The surface of the YlxR family protein from Bacillota that this nanobody covered was helical, with a few hydrophobic side chains set among lysines and acidic residues. All structures and binding effects described here were inferred by computation, not observed.

Target sequence: MKPRKIPMRKCVVSQQLYPKKELTRIVRQGDGTVAIDPSGRLNGRGAYISLNPELALKAKKSKVFERQLEVSIPDSFYDELFAYLEHKKARSLLGL

Starting nanobody: EVQLVESGGGLVQAGGSLRLSCAASGFTVSSAISYWYRQAPGKEREWVAAIIRSGRTFYADSVKGRFTISRDNSKNTVYLQMNSLKPEDTAVYYCNVVLFLSDDSYNRYWGQGTQVTVSS

Structure prediction before any mutation:
């Protein structure tokens, strides 16, 4: 028997647990800018969002990332996040 | 009614260039996220490029440095300038847009596609 343990993290928008590979890290960097962190290697305070692009819209309205990361986030970041999640979700669905 | 009409496809030799156009009606292109996708015969549809409402652009690794997405708000049109074309770029190219709605949802629209064929 070969038990597999997949690391699980919470999507801060939906409050549901997902495998870490299905999540995208958003990070507040030292200069106060917020970035998408695909590798998980950027230094800073982070939060996770799942692959559903609609969650970027919900996060913009609720301001959950701004509260969690204690920073103002420009509207252009949410457009970027939506486009990124769309791309990442499309690749995940090809899980051929 | 939202419509997207692609044009500019055709047959071109490797190393050549084409510019694809996506003429939009029923919305303003500067209010949408616009994409180019492509699908080669027998392959999965592939994301190629995006331009977001701020005008910032993003590209798939396979086309970065060769393709440029842009838009002309006065003509309500999105473009894909394709340079240094390779036979591997042969595909039907699709324009795609996401329009955000006031209730925090969105609609997605696709064009009919335009064929690009790159011969060696």
């Amino acid at each position: 028997m070969k038990p597999r343990k997949i690391p699980m993290r919470k999507c801060v928008v939906s409050q549901q647990l997902y495998p870490k590979k299905e999540l995208t890290r958003i990070v507040r960097q030292g200069d106060g800018t917020v970035a998408i962190d695909p590798s998980g290697r950027l230094n800073g305070r982070g939060a996770y969002i799942s692959l559903n692009p609609e969650l970027a819209l919900k996060a913009k309205k609720s301001k959950v990332f701004e509260r969690q990361l204690e920073v103002s986030i420009p509207d252009s970041f949410y457009d970027e996040l939506f486009a990124y999640l769309e791309h990442k979700k499309a690749r995940s669905l090809l899980g051929l | 009614e939202v419509q997207l009409v692609e044009s500019g496809g055709g047959l071109v030799q490797a190393g050549g260039s084409l510019r694809l156009s996506c003429a939009a009606s029923g919305f303003t292109v500067s209010s949408a996220i616009s994409y180019w996708y492509r699908q080669a015969p027998g392959k999965e549809r592939e994301w190629v490029a995006a331009i977001i409402r701020s005008g910032r652009t993003f590209y798939a690794d396979s086309v970065k440095g060769r393709f440029t997405i842009s838009r002309d708000n006065s003509k309500n049109t999105v473009y894909l300038q394709m340079n240094s074309l390779k036979p591997e770029d042969t595909a039907v190219y699709y324009c795609n847009v996401v329009l955000f709605l006031s209730d925090d949802s969105y609609n997605r629209y696709w064009g009919q596609g335009t064929q690009v064929t790159v011969s060696s």

Residues are numbered sequentially along each chain, without an antibody numbering scheme. The binder's CDR2 loop faced target D79 and E80, its CDR3 spanned target L57, K61, F82 and E86, and its framework reached target H87. Each round mutated the baseline, the best design up to that point, beginning with the starting nanobody.

## Round 1: I52H

With I52H engineered into CDR2, the target was predicted to find the binder a looser partner. The isoleucine had rested against target D79 and E80, whereas the histidine variant could not be placed reliably. A flat, polar ring may have fitted that spot less well than a branched hydrocarbon. The starting design remained the baseline.

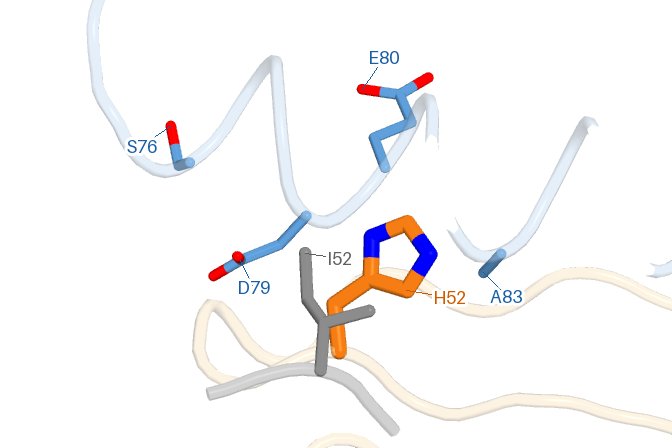
I52H beside target S76, D79, E80 and A83, with the old side chain gray, the new one orange and target residues blue. Only one of the repeated predictions is pictured each time, with dashes for its possible hydrogen bonds; some don't hold up in repeat predictions, and the text doesn't count them.

## Round 2: I52R+R56K+D104V

Against the target, I52R+R56K+D104V performed worse than the baseline in prediction and was dropped. Besides replacing I52, it altered two salt-bridging residues: binder R56, paired with target E80, and binder D104, paired with target K61. Lysine keeps its charge and valine cannot form such a bridge, but with the binding geometry uncertain, no single mutation could be blamed.

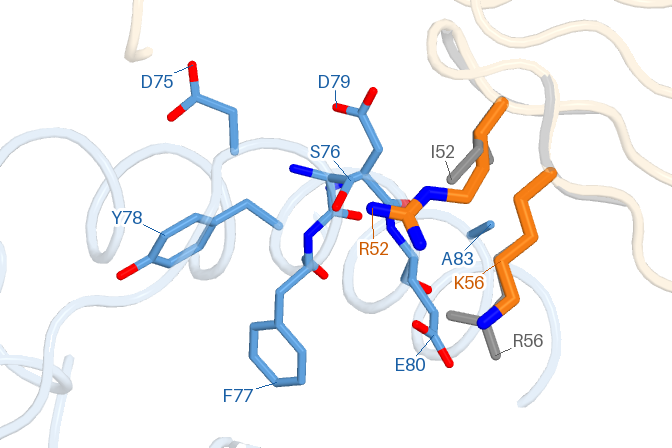
I52R and R56K, overlaid on the earlier pose, near target S76, D79, E80 and A83.

## Round 3: R53L+F58L+S105L

The R53L+F58L+S105L variant's predicted engagement with the target faded. In CDR2, R53 had formed a salt bridge with target D79, despite the like charge of target K60 nearby, and F58 had leaned on target E80. Binder S105 had no lasting contact. The discarded variant gave no dependable complex, perhaps because leucines supplied neither the charge nor the aromatic face.

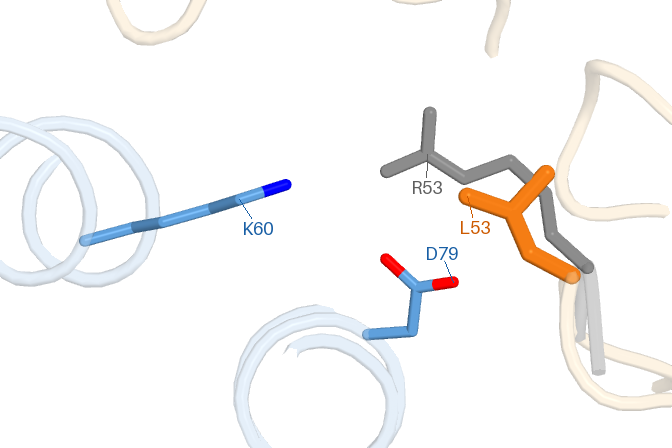
R53L, overlaid on the earlier pose, near target K60 and D79.

## Round 4: I52V+F58N+F100R

Modelled binding by I52V+F58N+F100R trailed that of the baseline, which was retained. The mutations shrank two CDR2 side chains beside target E80 and put a charge where CDR3's F100 had met target L57 and F82. No trustworthy arrangement emerged, and the loss of nonpolar surface in both loops was a plausible cause.

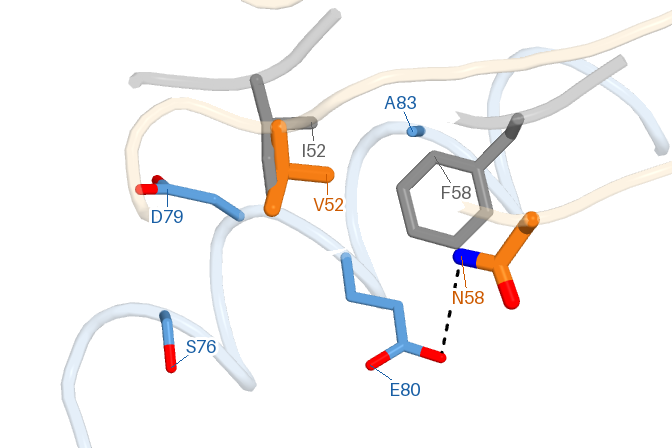
I52V and F58N with target S76, D79, E80 and A83.

## Round 5: F100Y

It seemed that F100Y, placed in the baseline, was unfavorable to predicted binding. Adding just a hydroxyl to the ring that lay against target L57 and F82 left the docking uncertain. This hydrophobic patch may have offered a polar group neither room nor a hydrogen-bond partner, a reading that would also fit the earlier arginine. F100 stayed.

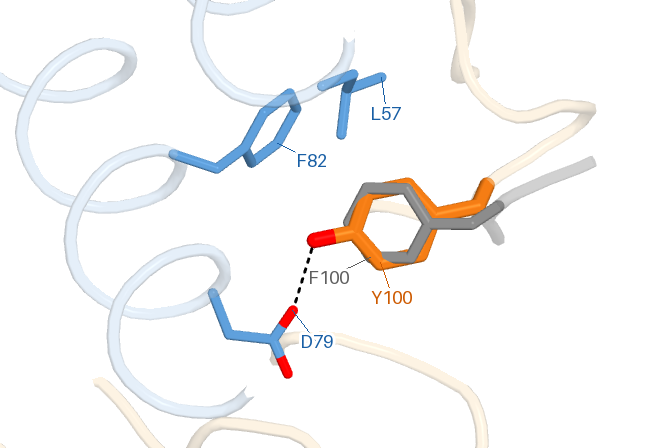
F100Y with target L57, D79 and F82.

## Round 6: F58Y+D104P+R108G

Our model estimated that F58Y+D104P+R108G diminished binding, and the set was rejected. It removed CDR3's salt bridges from D104 to target K61 and from R108 to target E86, while adding a hydroxyl near target E80. Proline and glycine could also have reshaped the loop, but the variant's position was too doubtful to tell.

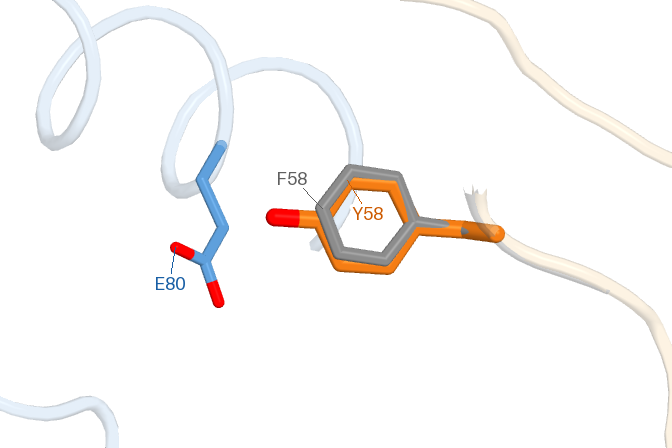
F58Y, overlaid on the earlier pose, near target E80.

## Round 7: Y35R+R53S+F58L

Given Y35R+R53S+F58L, the binder was expected to be a looser partner for the target. CDR1's Y35 had only grazed target F82, A83 and E86. An arginine there might have reached E86, but the variant also gave up the R53 bridge to target D79 and the F58 ring. It yielded no credible complex and was set aside.

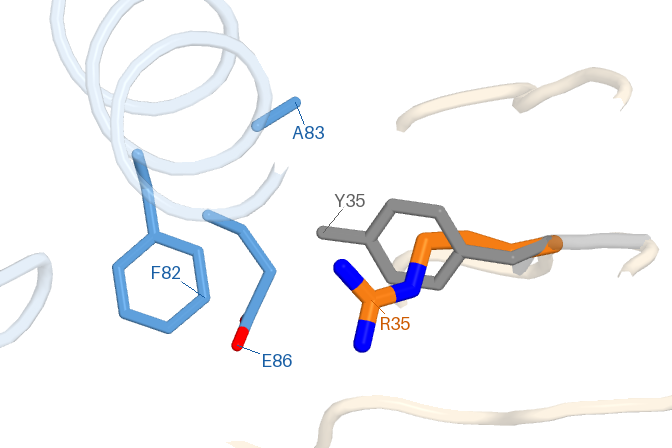
Y35R, overlaid on the earlier pose, near target F82, A83 and E86.

## Round 8: I33N+R56K+F58K

The I33N+R56K+F58K variant fared worse against the target than the baseline in the calculations, and was not kept. CDR1's I33 had sat against target D79, and binder R56 and F58 had met target E80. The new contacts could not be established, but polar and positive replacements apparently did not make up for nonpolar contact, even beside acidic residues.

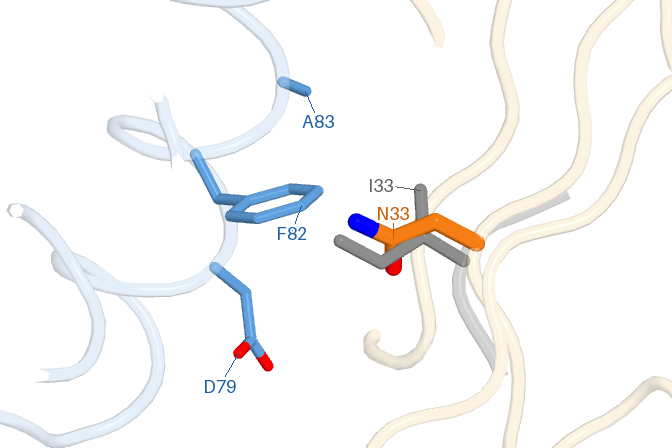
I33N with target D79, F82 and A83.

## Round 9: D104L

The D104L variant's engagement with the target likely intensified, according to the model. This CDR3 aspartate had formed a salt bridge with target K61; leucine instead lay against both target K58 and K61. Lysine carries its charge on a long hydrocarbon stem, and covering those stems may have been worth more than an exposed ion pair. Binder R53 also settled against target D79, and binder D103 against K61. D104L entered the baseline.

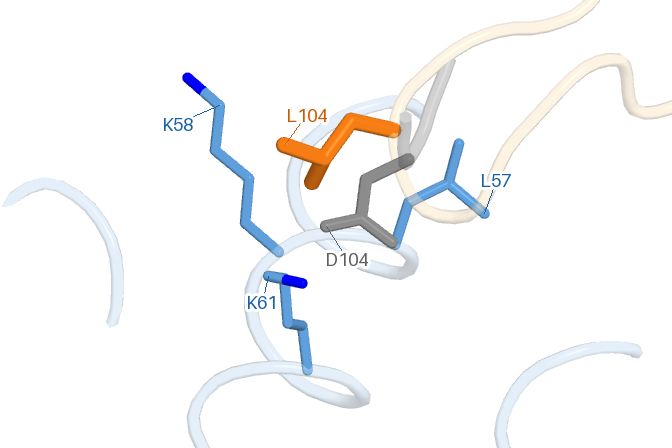
D104L with target L57, K58 and K61.

## Round 10: Y35F+R56K+D103S

Computed binding by Y35F+R56K+D103S surpassed that of the baseline. Where the tyrosine had made glancing contact, F35 pressed against target A83 and E86, and binder K56 preserved the salt bridge to target E80. Binder S103 surrendered the aspartate's bridge to target K61, and R53 lost its close fit against target D79. The ring may have seated better without its hydroxyl, although the credit could not be divided. All three mutations were carried forward.

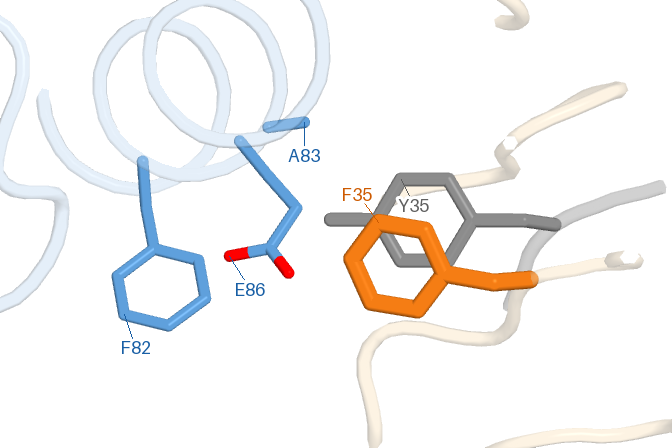
Y35F with target F82, A83 and E86.

## Round 11: A50D

Placed in the baseline, A50D appeared strongly favorable to predicted binding. The CDR2 alanine had brushed target A83; aspartate also brushed target H87, and binder R53 regained its fit against target D79. A carboxylate can interact favorably with histidine, but these light contacts did not explain so large a gain. A50D joined the baseline.

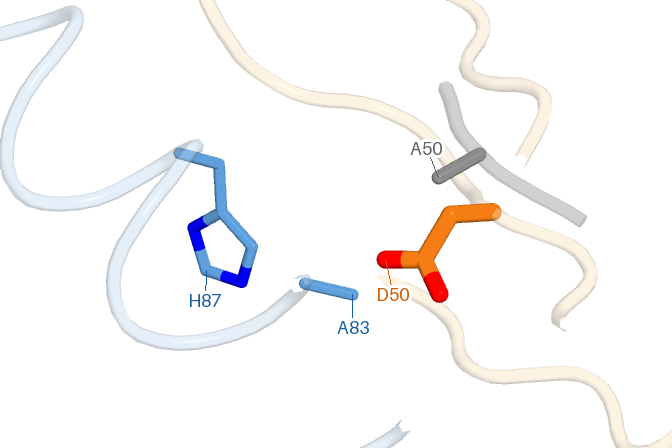
A50D with target A83 and H87.

## Round 12: F35Y+V98P+L104V

The model estimated that F35Y+V98P+L104V sharply diminished binding. Binder Y35 still met target A83 and E86, and P98 still met target F82. However, L104 had by now spanned target L57, K58 and K61, and the shorter valine reached only K58. Binder Y106 also left L57. New contacts, including a hydrogen bond from binder S103 to K61, apparently did not compensate, although the mutations' separate effects were unknown. The baseline stood.

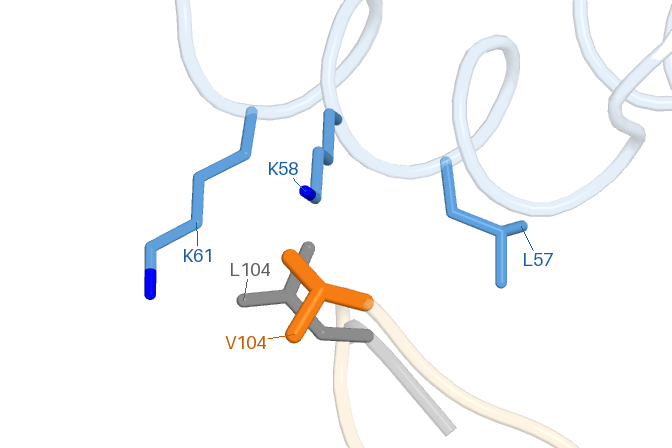
L104V with target L57, K58 and K61.

## Round 13: I33Y+F35P+I52L

With I33Y+F35P+I52L built in, the target was predicted to find the binder a much looser partner. Binder Y33 traded target D79 for F82, A83 and a hydrogen bond to H87, while P35 lost the ring's contacts. Leucine at 52 no longer reached target S76, as isoleucine did in the baseline, and binder R53 lost its backbone hydrogen bond to D79. The combination seemed to loosen CDR2's hold and was discarded.

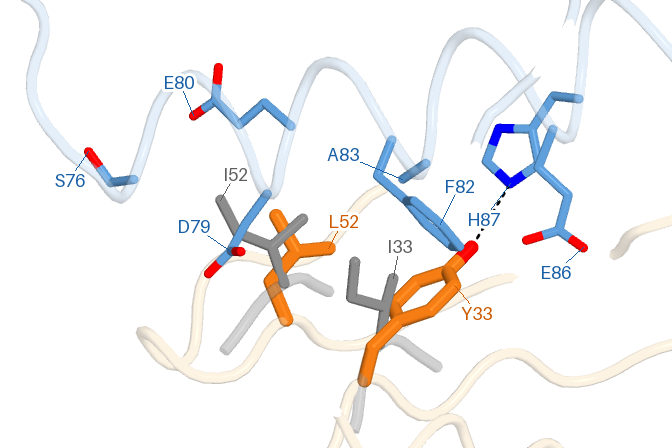
I52L and I33Y with target S76, D79, E80, F82, A83 and H87.

## Round 14: D50Q+L104E+Y106Q

Against the target, D50Q+L104E+Y106Q performed far worse than the baseline in modelling, and was dropped. It neutralized binder D50, restored an acid beside the target's lysines and removed the Y106 ring from target E54, L57 and F82. No reliable complex was found; stripping CDR3's nonpolar cover from L57 was one possible reason.

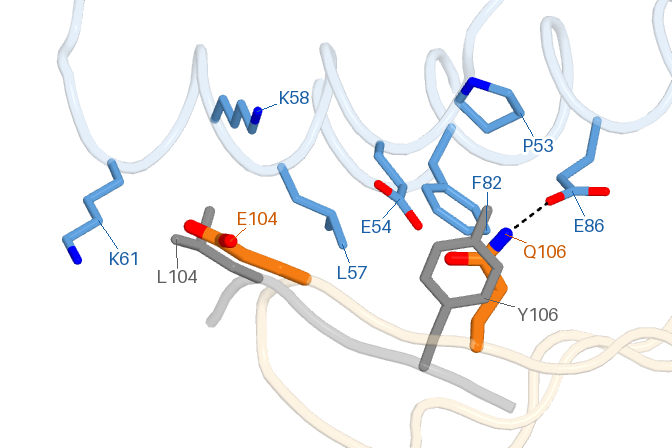
Y106Q and L104E with target P53, E54, L57, K58, K61 and F82.

## Round 15: F35Y+D50A+F58M

The F35Y+D50A+F58M variant's computed engagement with the target weakened. Binder Y35 gained a hydrogen bond to target E86, and M58 extended from target E80 to A83 and Y84. Yet A50 no longer reached target H87, binder F100 slipped off target F82, and binder R108 fitted less closely against E86. Undoing A50D probably contributed, given its effect alone. The baseline was unchanged.

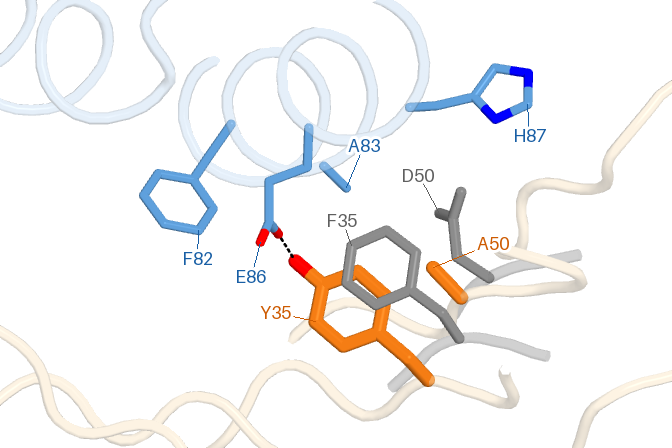
F35Y and D50A with target F82, A83, E86 and H87.

## Round 16: I52K

Predicted binding by I52K fell far behind that of the baseline. Lysine lay along target D79 and E80 without forming a salt bridge, and lost isoleucine's contact with target S76. The binder shifted, breaking R53's backbone hydrogen bond to D79 and pulling F58 off E80 and L104 off target L57. Shape seemed to matter more here than complementary charge, and I52 stayed.

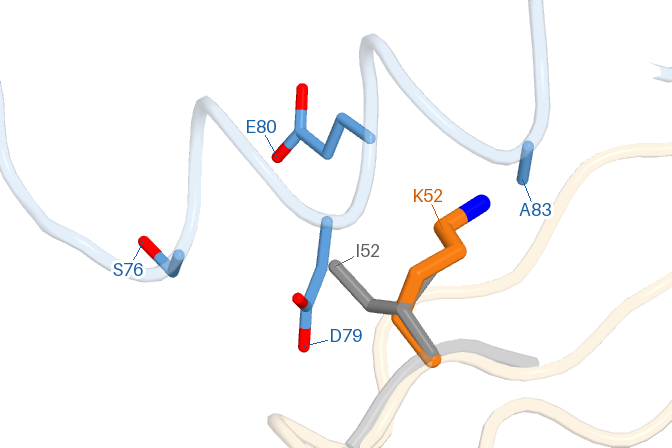
I52K with target S76, D79, E80 and A83.

## Round 17: S103V

S103V, placed in the baseline, seemed inconsequential for predicted binding. The CDR3 serine had skimmed target L57 and K61. Valine made firmer contact with K61, and framework E44 touched target L94, but these peripheral contacts apparently added little. Serine was retained.

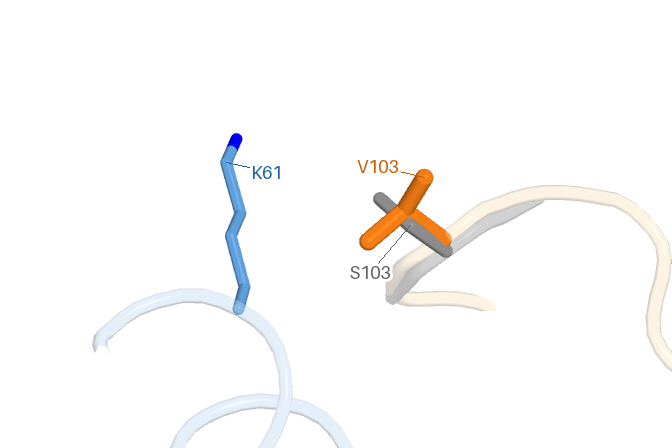
S103V with target K61.

## What the target wanted

The best design was the round 11 baseline, carrying Y35F+A50D+R56K+D103S+D104L. It was predicted to bind far better than the starting nanobody, with a confidently modelled interface.

Final nanobody: EVQLVESGGGLVQAGGSLRLSCAASGFTVSSAISFWYRQAPGKEREWVADIIRSGKTFYADSVKGRFTISRDNSKNTVYLQMNSLKPEDTAVYYCNVVLFLSSLSYNRYWGQGTQVTVSS

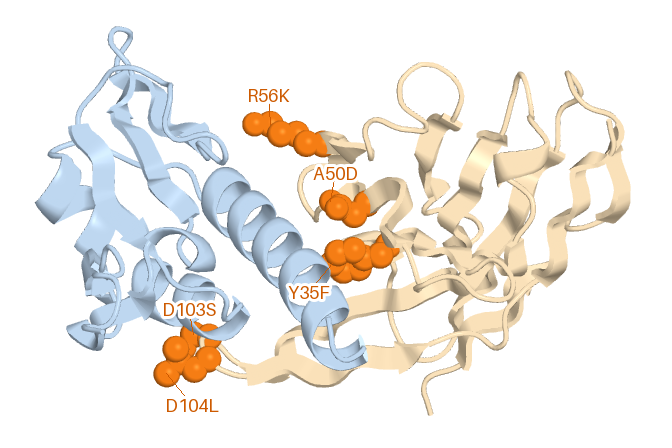
The whole final complex, with the target pale blue, the binder pale orange and side chains that differ from the start as orange spheres.

The predictions favored a nonpolar CDR3 face over target L57 and F82, built from binder V98, F100 and Y106, with leucine at 104 extending it along target K58 and K61. Around target D79 and E80, they favored isoleucines at binder 33 and 52 and phenylalanine at 58, although 33 and 58 were never varied alone. Binder R53 and R108 supplied salt bridges to target D79 and E86.

Near target A83, E86 and H87, the preferred design had phenylalanine at binder 35 and aspartate at 50, the latter a large predicted gain with no clear structural explanation. Framework Y37 and W47 covered H87. Binder 103 accepted serine or valine, and K56 held no steady contact in the final model.

The predictions argued against histidine or lysine at binder 52, a hydroxyl on F100 and, less directly, shorter or polar replacements for L104 and Y106. Across this charged surface, a well-fitted nonpolar side chain was often favored over one that merely offered the opposite charge.